# Mutating an antibody Fv against a fungal BTB domain

The surface this antibody covers centres on a short, threonine-rich loop bearing an aspartate, flanked by strand residues and by polar and hydrophobic helical patches. It belongs to a BTB domain-containing protein from *Gigaspora rosea*.

Target sequence, possibly a single domain: MSQLLVRFSNDFAQLLESKYDYNVIVKVGQKSFKLHSLVLYQRSSFFRQELTTATKKNNIIEITLTDITVEAFKILIKVIA

Starting heavy and light variable domains: VH: QVQLTESGPGLVAPSQSLSITCTVSGFSLTIFAVHWVRQPPGKGLEWLVVILSDGDTYYNSALKSRLSISKDNSKSQVFLKMNSLQTDDTAMYYCARDSGMQYWGQGTTLTVSS VL: DIELTQSPATLSVTPGDSVSLSCRASQSVSRYLHWYQQKSHESPRLLIKYATQSMSGIPSRFSGSGSGTDFTLSINSVETEDFGMYFCQQDNSYPRTFGGGTKLEIK

Modelled complex:
């Protein structure tokens, strides 16, 4: 049972690192990150709030972070760990 | 939850220096930026300075020579210093988190008077 | 620095009126424009971010529009609790800058 859960977790981690079927773009400075709204919603209270009010364009949610560094963004998303 | 609280001297004589502290809780200074904004009595909001998570800073152009900002991440504190105070520096001083500043402190009043 | 010009400086209305507040930028700020409300003796309250995105808990009578250099905050059917100061703020460039404000007051 625990080995199966570890495998599922690793499979989700690999999907999240891929850009397959992304529905969120987060702009951080000059960089953009393609991500999945469900994972951001489940893994981050900050993004849960942002997703509530975020704008959608062509079924893609766009979030802009103007004062957050790329390094801080990586800590903030916690979606892989 | 997210809170910011300013503390400062209240009354300061002209030509002296201001030191005010923003104490934060509910978020980390290693992730989020903190801004300082002031408001003279009966007047509008004036953006002063920001410190980013990595320590980078950007200042109001007109006040840059008199301002400095620093922080202590482990104490969850951000420090604003302003030199050469004059009576027109009398204002409410706020700290706020992030761009599109959803979270503000209550402010601390600075009066510059003899 | 990007200068924001708010007009009118004062807007006197009767509860129930609908109003528009203007914010104009000296150069394009794209959609990086935020609106704040401030009542006497209170900290500013973020109403709208990125020109059109209403914050959670903001009454639906508030809406934002515009991009580039021309922005509008609209209030449909002003209520007595809406009287106070309104500021725009640009987030396109450092230094960040505020507009001079519009006072919304009872006629």
């Amino acid at each position: 049972m625990s080995q199966l859960l570890v495998r599922f977790s690793n499979d989700f981690a690999q999907l999240l690192e891929s850009k397959y079927d992304y529905n969120v773009i987060v702009k951080v400075g000059q960089k953009s990150f393609k991500l999945h709204s469900l994972v951001l919603y489940q893994r981050s209270s900050f993004f849960r709030q942002e997703l509530t009010t975020a704008t959608k364009k062509n079924n893609i949610i766009e979030i802009t972070l103007t004062d957050i560094t790329v390094e801080a963004f990586k800590i903030l998303i916690k979606v892989i760990a | 939850q997210v809170q910011l609280t300013e503390s400062g001297p209240g009354l300061v004589a002209p030509s002296q220096s201001l030191s005010i502290t923003c104490t934060v809780s509910g978020f980390s200074l290693t992730i989020f930026a903190v801004h300082w904004v002031r408001q003279p009595p009966g007047k509008g909001l004036e953006w002063l300075v920001v410190i980013l998570s990595d320590g980078d800073t950007y200042y109001n152009s007109a006040l840059k020579s008199r301002l400095s900002i620093s922080k202590d991440n482990s104490k969850s504190q951000v420090f604003l210093k302003m030199n050469s105070l004059q009576t027109d520096d009398t204002a409410m001083y706020y700290c706020a988190r992030d761009s599109g500043m959803q979270y503000w402190g209550q402010g601390t009043t600075l009066t510059v008077s003899s | 620095d990007i200068e924001l010009t708010q007009s009118p400086a004062t807007l006197s209305v009767t509860p129930g009126d609908s109003v528009s507040l203007s914010c104009r930028a000296s150069q394009s700020v794209s959609r990086y424009l935020h609106w704040y409300q401030q009542k006497s003796h209170e900290s500013p309250r973020l109403l709208i971010k990125y020109a059109t995105q209403s914050m959670s808990g903001i009454p639906s009578r508030f809406s934002g529009s515009g991009s580039g250099t021309d922005f509008t905050l609209s209030i449909n059917s002003v209520e007595t609790e809406d009287f106070g100061m309104y500021f725009c703020q640009q987030d396109n460039s450092y230094p960040r800058t505020f507009g001079g404000g519009t006072k919304l007051e009872i006629k």

Numbering runs sequentially along each chain. Every structure and outcome here reflects a prediction model's view of the interface rather than a laboratory measurement. Each mutant is built on, and compared with, the working design, the best so far.

## 1. Heavy-chain T30L/S99H, light-chain R31T

Predicted affinity for heavy-chain T30L/S99H with light-chain R31T falls far below that of the working design. Originally, heavy-chain T30 grazes target A72, and S99, in CDR-H3, hydrogen-bonds to target T66 and rests against D67. Light-chain R31 pairs with target E62 and hydrogen-bonds to T64. The mutant has no reliable pose, so its contacts cannot explain the decline.

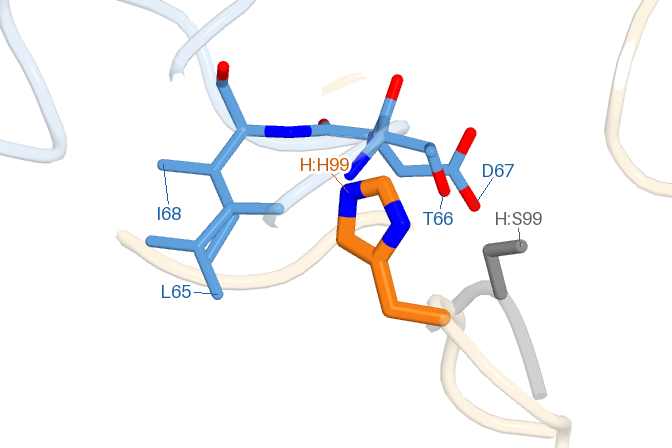
Heavy-chain S99H overlaid on the earlier pose near target T66 and D67, with the old side chain gray, the new orange and the target blue. Here and below, any dashes link polar atoms that lie close in one sampled model; the text counts only contacts that most of the models share.

## 2. Heavy-chain D98Y, light-chain R31Y/Y94V

The mutant assessed here is heavy-chain D98Y with light-chain R31Y/Y94V, and its modelled binding is much weaker. Heavy-chain D98 only brushes target F46 and D67, whereas light-chain Y94, in CDR-L3, hydrogen-bonds to D67. Valine cannot make that bond, which may contribute, but no dependable pose shows how it or the new tyrosines sit.

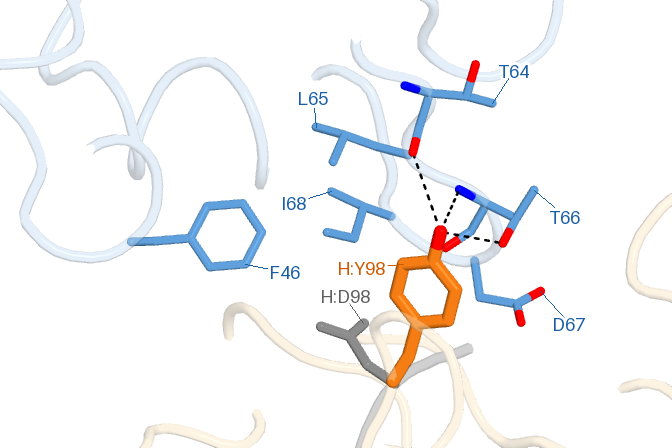
Heavy-chain D98Y beside target F46, T66 and D67.

## 3. Heavy-chain S99V, light-chain S56I/Y94S

When heavy-chain S99V and light-chain S56I/Y94S are applied, predicted binding weakens sharply. Light-chain S56 lies at the periphery, by target T53. Serine at light-chain 94 keeps a hydroxyl but is probably too short to reach target D67, while valine at heavy-chain 99 has none to offer T66. The complex is too uncertain to confirm either effect.

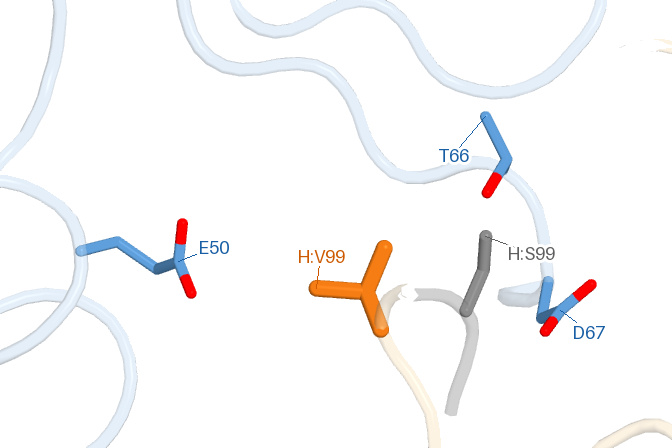
Heavy-chain S99V overlaid on the earlier pose near target E50, T66 and D67.

## 4. Heavy-chain S99A, light-chain Y50N

For heavy-chain S99A with light-chain Y50N, computed affinity shows a large decline. Light-chain Y50, in CDR-L2, lies against target T64 and hydrogen-bonds to its backbone. Asparagine lacks that reach and flat surface, and alanine cannot replace the serine's bond to target T66. Both losses plausibly matter, although no settled pose emerges.

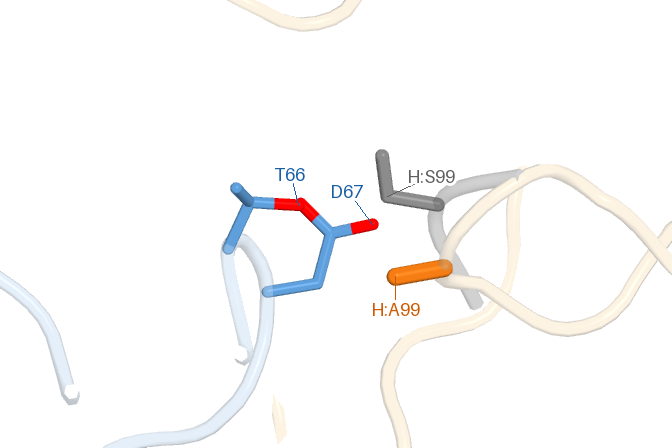
Heavy-chain S99A overlaid on the earlier pose near target T66 and D67.

## 5. Heavy-chain F32L/L52Y/D54Y

Heavy-chain F32L/L52Y/D54Y is expected to bind far more weakly than the working design. F32, in CDR-H1, meets the hydrophobic target pair F46 and I68, while L52 and D54, in CDR-H2, border target D67 and T69. Leucine may cover the pair less well, and two tyrosines may crowd the loop, but the model cannot place this mutant reliably.

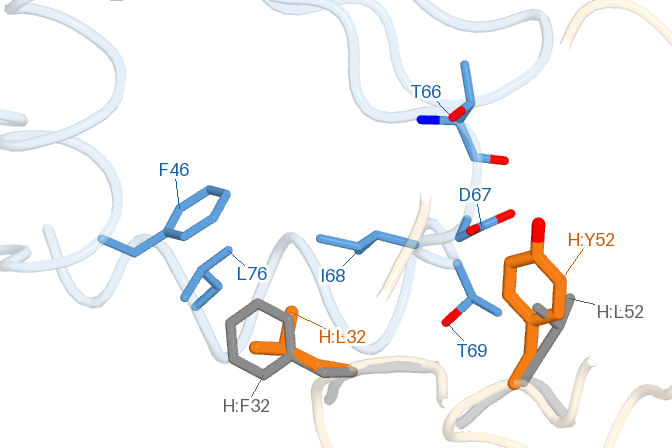
Heavy-chain F32L/L52Y overlaid on the earlier pose near target F46, D67 and I68.

## 6. Heavy-chain S99H/G100A, light-chain S54L

With heavy-chain S99H/G100A and light-chain S54L, the modelled association should weaken greatly. Heavy-chain G100 has no persistent target contact and light-chain S54 only skims target T53, so S99 alone has substantial contacts to lose. With no trustworthy pose, the cause stays unresolved.

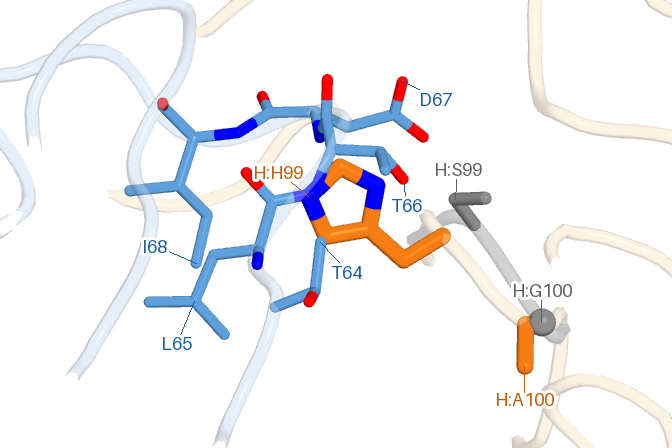
Heavy-chain S99H/G100A overlaid on the earlier pose near target L65, T66 and D67.

## 7. Heavy-chain F32A/A33H, light-chain S54V

Predicted affinity for heavy-chain F32A/A33H with light-chain S54V drops steeply. Alanine removes the ring that covers target F46 and I68, and histidine adds bulk where heavy-chain A33 sits against target D67. Lost packing and crowding are both possible, and the peripheral valine's role is unknown, since the pose is unresolved.

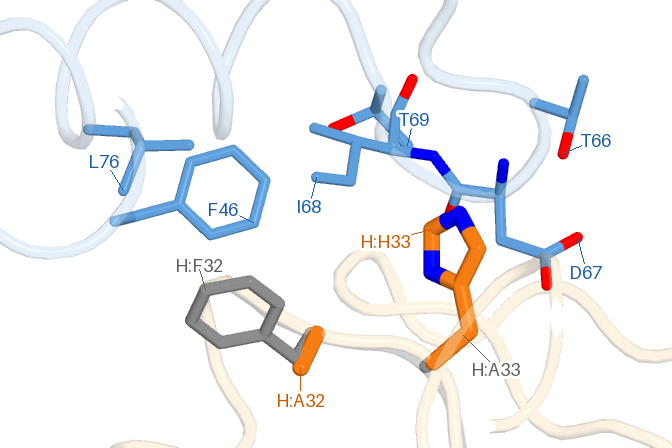
Heavy-chain F32A/A33H overlaid on the earlier pose near target F46, D67 and I68.

## 8. Heavy-chain I31V, light-chain D91S

Here the mutations are heavy-chain I31V and light-chain D91S, and computed binding is much weaker. Valine shortens a side chain that contacts target L76. Light-chain D91 hydrogen-bonds to target T66 but lies near the like-charged D67. Any relief of repulsion is apparently outweighed, though no firm pose shows by what.

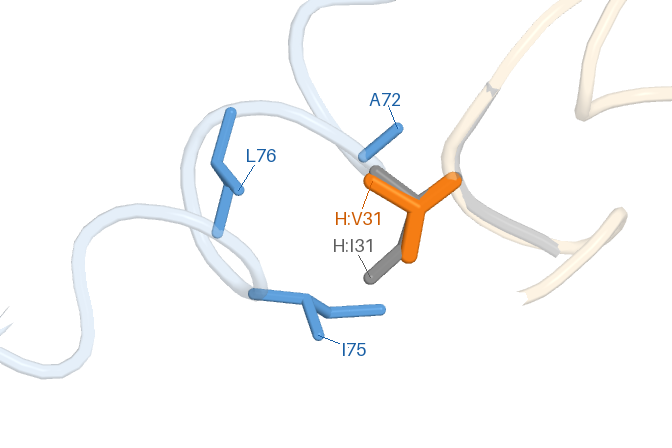
Heavy-chain I31V overlaid on the earlier pose near target A72, I75 and L76.

## 9. Heavy-chain A33N/S53V, light-chain Y50S

Applying heavy-chain A33N/S53V and light-chain Y50S should weaken binding greatly in the model. Valine cannot reproduce the hydrogen bond from heavy-chain S53 to target T69, serine strips the ring from beside target T64, and asparagine enlarges a position abutting target D67. Any could contribute, and no convincing pose remains to distinguish them.

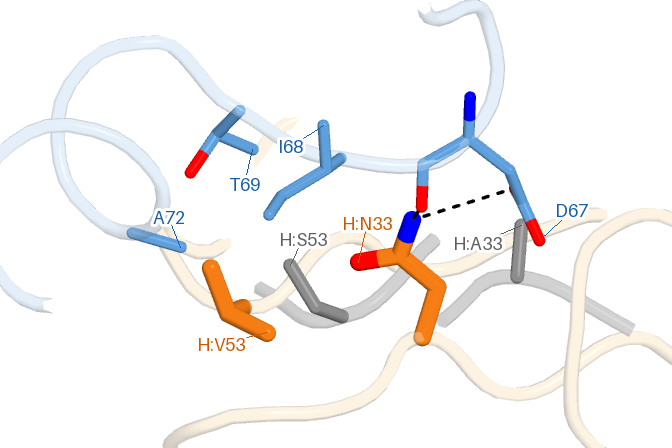
Heavy-chain A33N/S53V beside target D67, I68 and T69.

## 10. Light-chain Y32I/Y94V

For light-chain Y32I/Y94V, predicted affinity declines. Y32, in CDR-L1, rests on target T66, and Y94 bonds to target D67. The pose is uncertain, but branched aliphatic side chains seem poor substitutes for tyrosines along this polar loop.

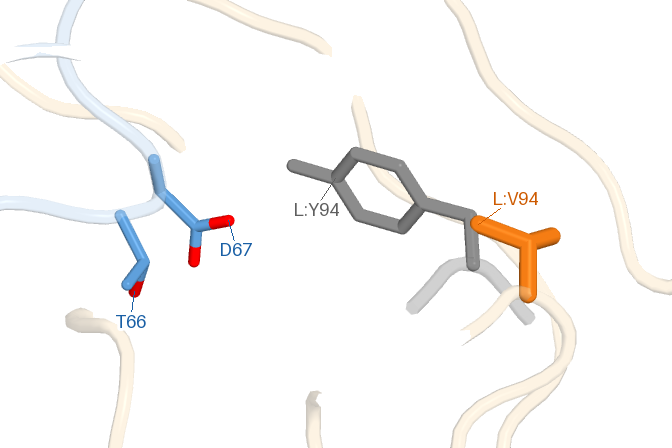
Light-chain Y94V overlaid on the earlier pose near target T66 and D67.

## 11. Heavy-chain Y103I, light-chain Y50F

The mutant combining heavy-chain Y103I and light-chain Y50F is modelled as binding more weakly. Isoleucine loses the hydrogen bond to target Q49 and finds no lasting replacement. Phenylalanine lies against target T64 and T66 but forfeits the backbone bond to T64. Packing alone apparently fails to compensate for the two missing hydroxyls, whose separate worth is unknown.

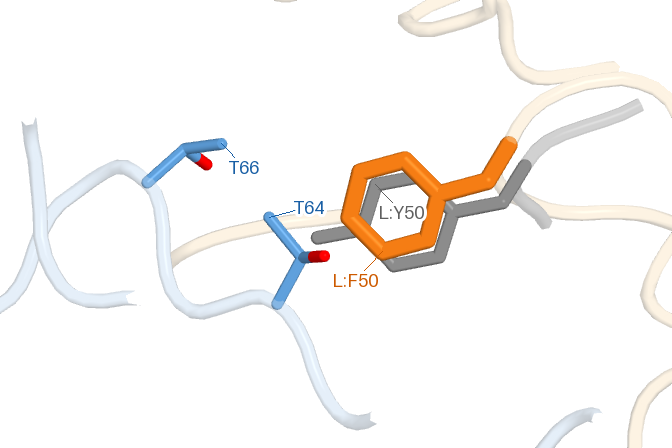
Light-chain Y50F beside target T64 and T66.

## 12. Heavy-chain D56N/S99H

When heavy-chain D56N/S99H is applied, predicted binding strengthens. Position 56 stays clear of the target before and after. H99 gives up the serine's hydrogen bond but packs against target F46, E50, L65 and T66, and heavy-chain D98 settles against target D67.

The ring's wider reach is a plausible cause, although D56N also removes a negative charge from an antibody facing an acidic site. Since mutants 1 and 6 also carry S99H, its effect seems to depend on the accompanying mutations. This mutant becomes the working design.

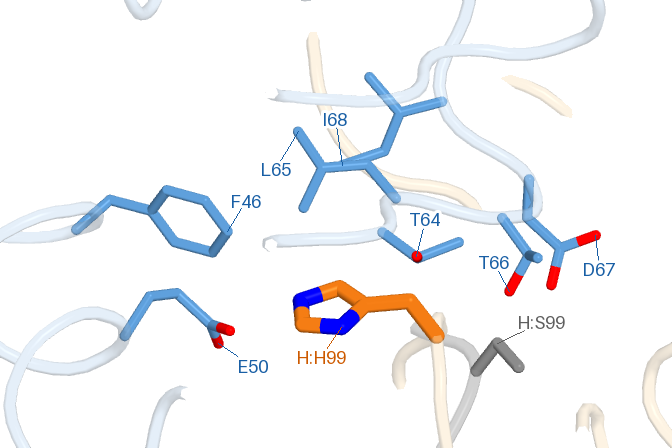
Heavy-chain S99H among target F46, E50, L65 and T66.

## 13. Heavy-chain T30E/S53I, light-chain Y94F

Computed affinity for heavy-chain T30E/S53I with light-chain Y94F falls far below that of the new working design. Glutamate introduces charge near target A72, while isoleucine and phenylalanine remove the hydroxyls that address target T69 and D67. Those losses fit the earlier substitutions at both positions, though no reliable pose confirms this reading.

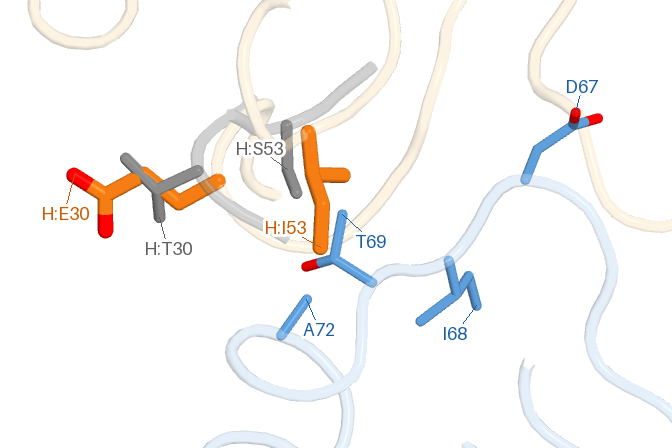
Heavy-chain T30E/S53I overlaid on the earlier pose near target T69 and A72.

## 14. Heavy-chain D54H, light-chain Y32Q/Y94H

Heavy-chain D54H with light-chain Y32Q/Y94H is expected to bind much more weakly. In the working design, heavy-chain D54 contacts target T69, and light-chain Y32 spans target T64 and T66. Glutamine lacks the ring, and histidine at light-chain 94 may fall short of target D67. Polarity alone may not suffice, but the new contacts cannot be resolved.

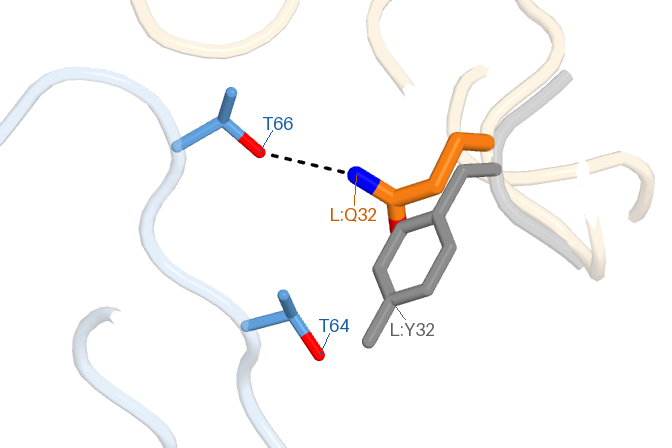
Light-chain Y32Q beside target T64 and T66.

## 15. Heavy-chain D98A/G100L, light-chain R31T

With heavy-chain D98A/G100L and light-chain R31T, modelled binding should strengthen. Heavy-chain A98 keeps the contact with target D67 without the like charge, and L100, like glycine, only grazes target T66. Light-chain R31, by now near target K27 and bonded to T64, gives way to a threonine with no persistent contact. Removing two charge repulsions may explain the gain, though no mutation is isolated.

Heavy-chain H99 trades packing on target T66 for a bond to its backbone and contact with I68. Light-chain K49 gains a hydrogen bond to target T53, while light-chain Q53 and Y50 lose bonds to the T53 backbone and T66, respectively. These mutations are retained.

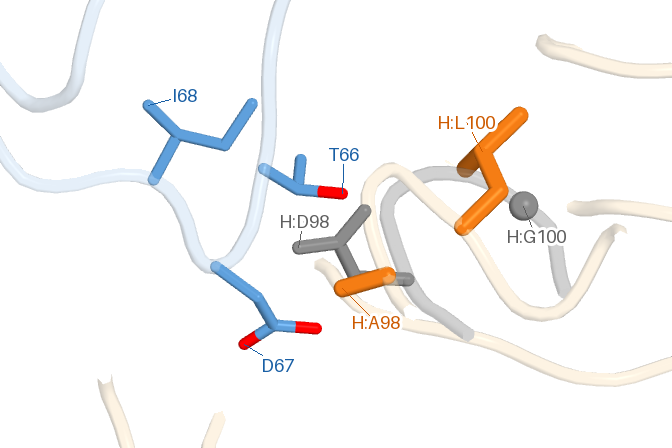
Heavy-chain D98A/G100L beside target T66, D67 and I68.

## What the target favors

The best design carries heavy-chain D56N/D98A/S99H/G100L and light-chain R31T. It is predicted to bind far better than the starting antibody, with moderate confidence in the interface.

Final sequences: VH: QVQLTESGPGLVAPSQSLSITCTVSGFSLTIFAVHWVRQPPGKGLEWLVVILSDGNTYYNSALKSRLSISKDNSKSQVFLKMNSLQTDDTAMYYCARAHLMQYWGQGTTLTVSS VL: DIELTQSPATLSVTPGDSVSLSCRASQSVSTYLHWYQQKSHESPRLLIKYATQSMSGIPSRFSGSGSGTDFTLSINSVETEDFGMYFCQQDNSYPRTFGGGTKLEIK

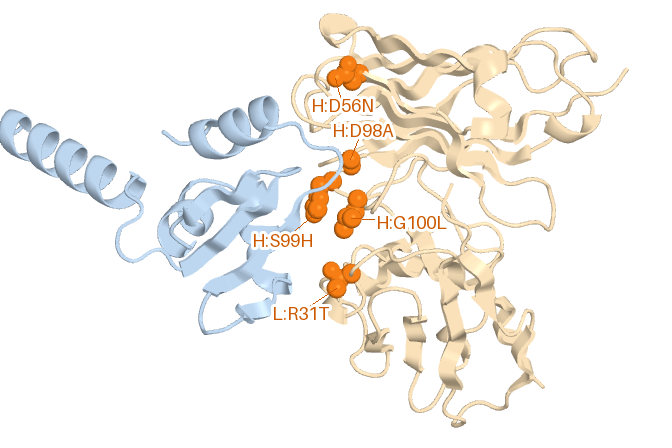
The final complex, with the target pale blue, the antibody pale orange and the mutated side chains as orange spheres.

The predictions favor surrounding target D67 with hydrogen-bond donors and a positive charge, supplied by heavy-chain H35 and light-chain Y94 and R96, with a small neutral residue at heavy-chain 98. Target T64 and T66 suit the rings of light-chain Y32 and Y50, the latter's hydroxyl and a hydrogen bond from light-chain D91.

Target F46, I68, I75 and L76 suit hydrophobic cover from heavy-chain F32 and I31. Histidine at heavy-chain 99 can combine packing with bonds to target E50 and the T66 backbone. Heavy-chain S53 and Y103 provide hydroxyls for target T69 and Q49, and light-chain K49 pairs with target E50.

The predictions argue against stripping these hydroxyls, shrinking the aromatic contacts or enlarging heavy-chain A33 and L52. Because every mutant combines several changes, these preferences remain inferences.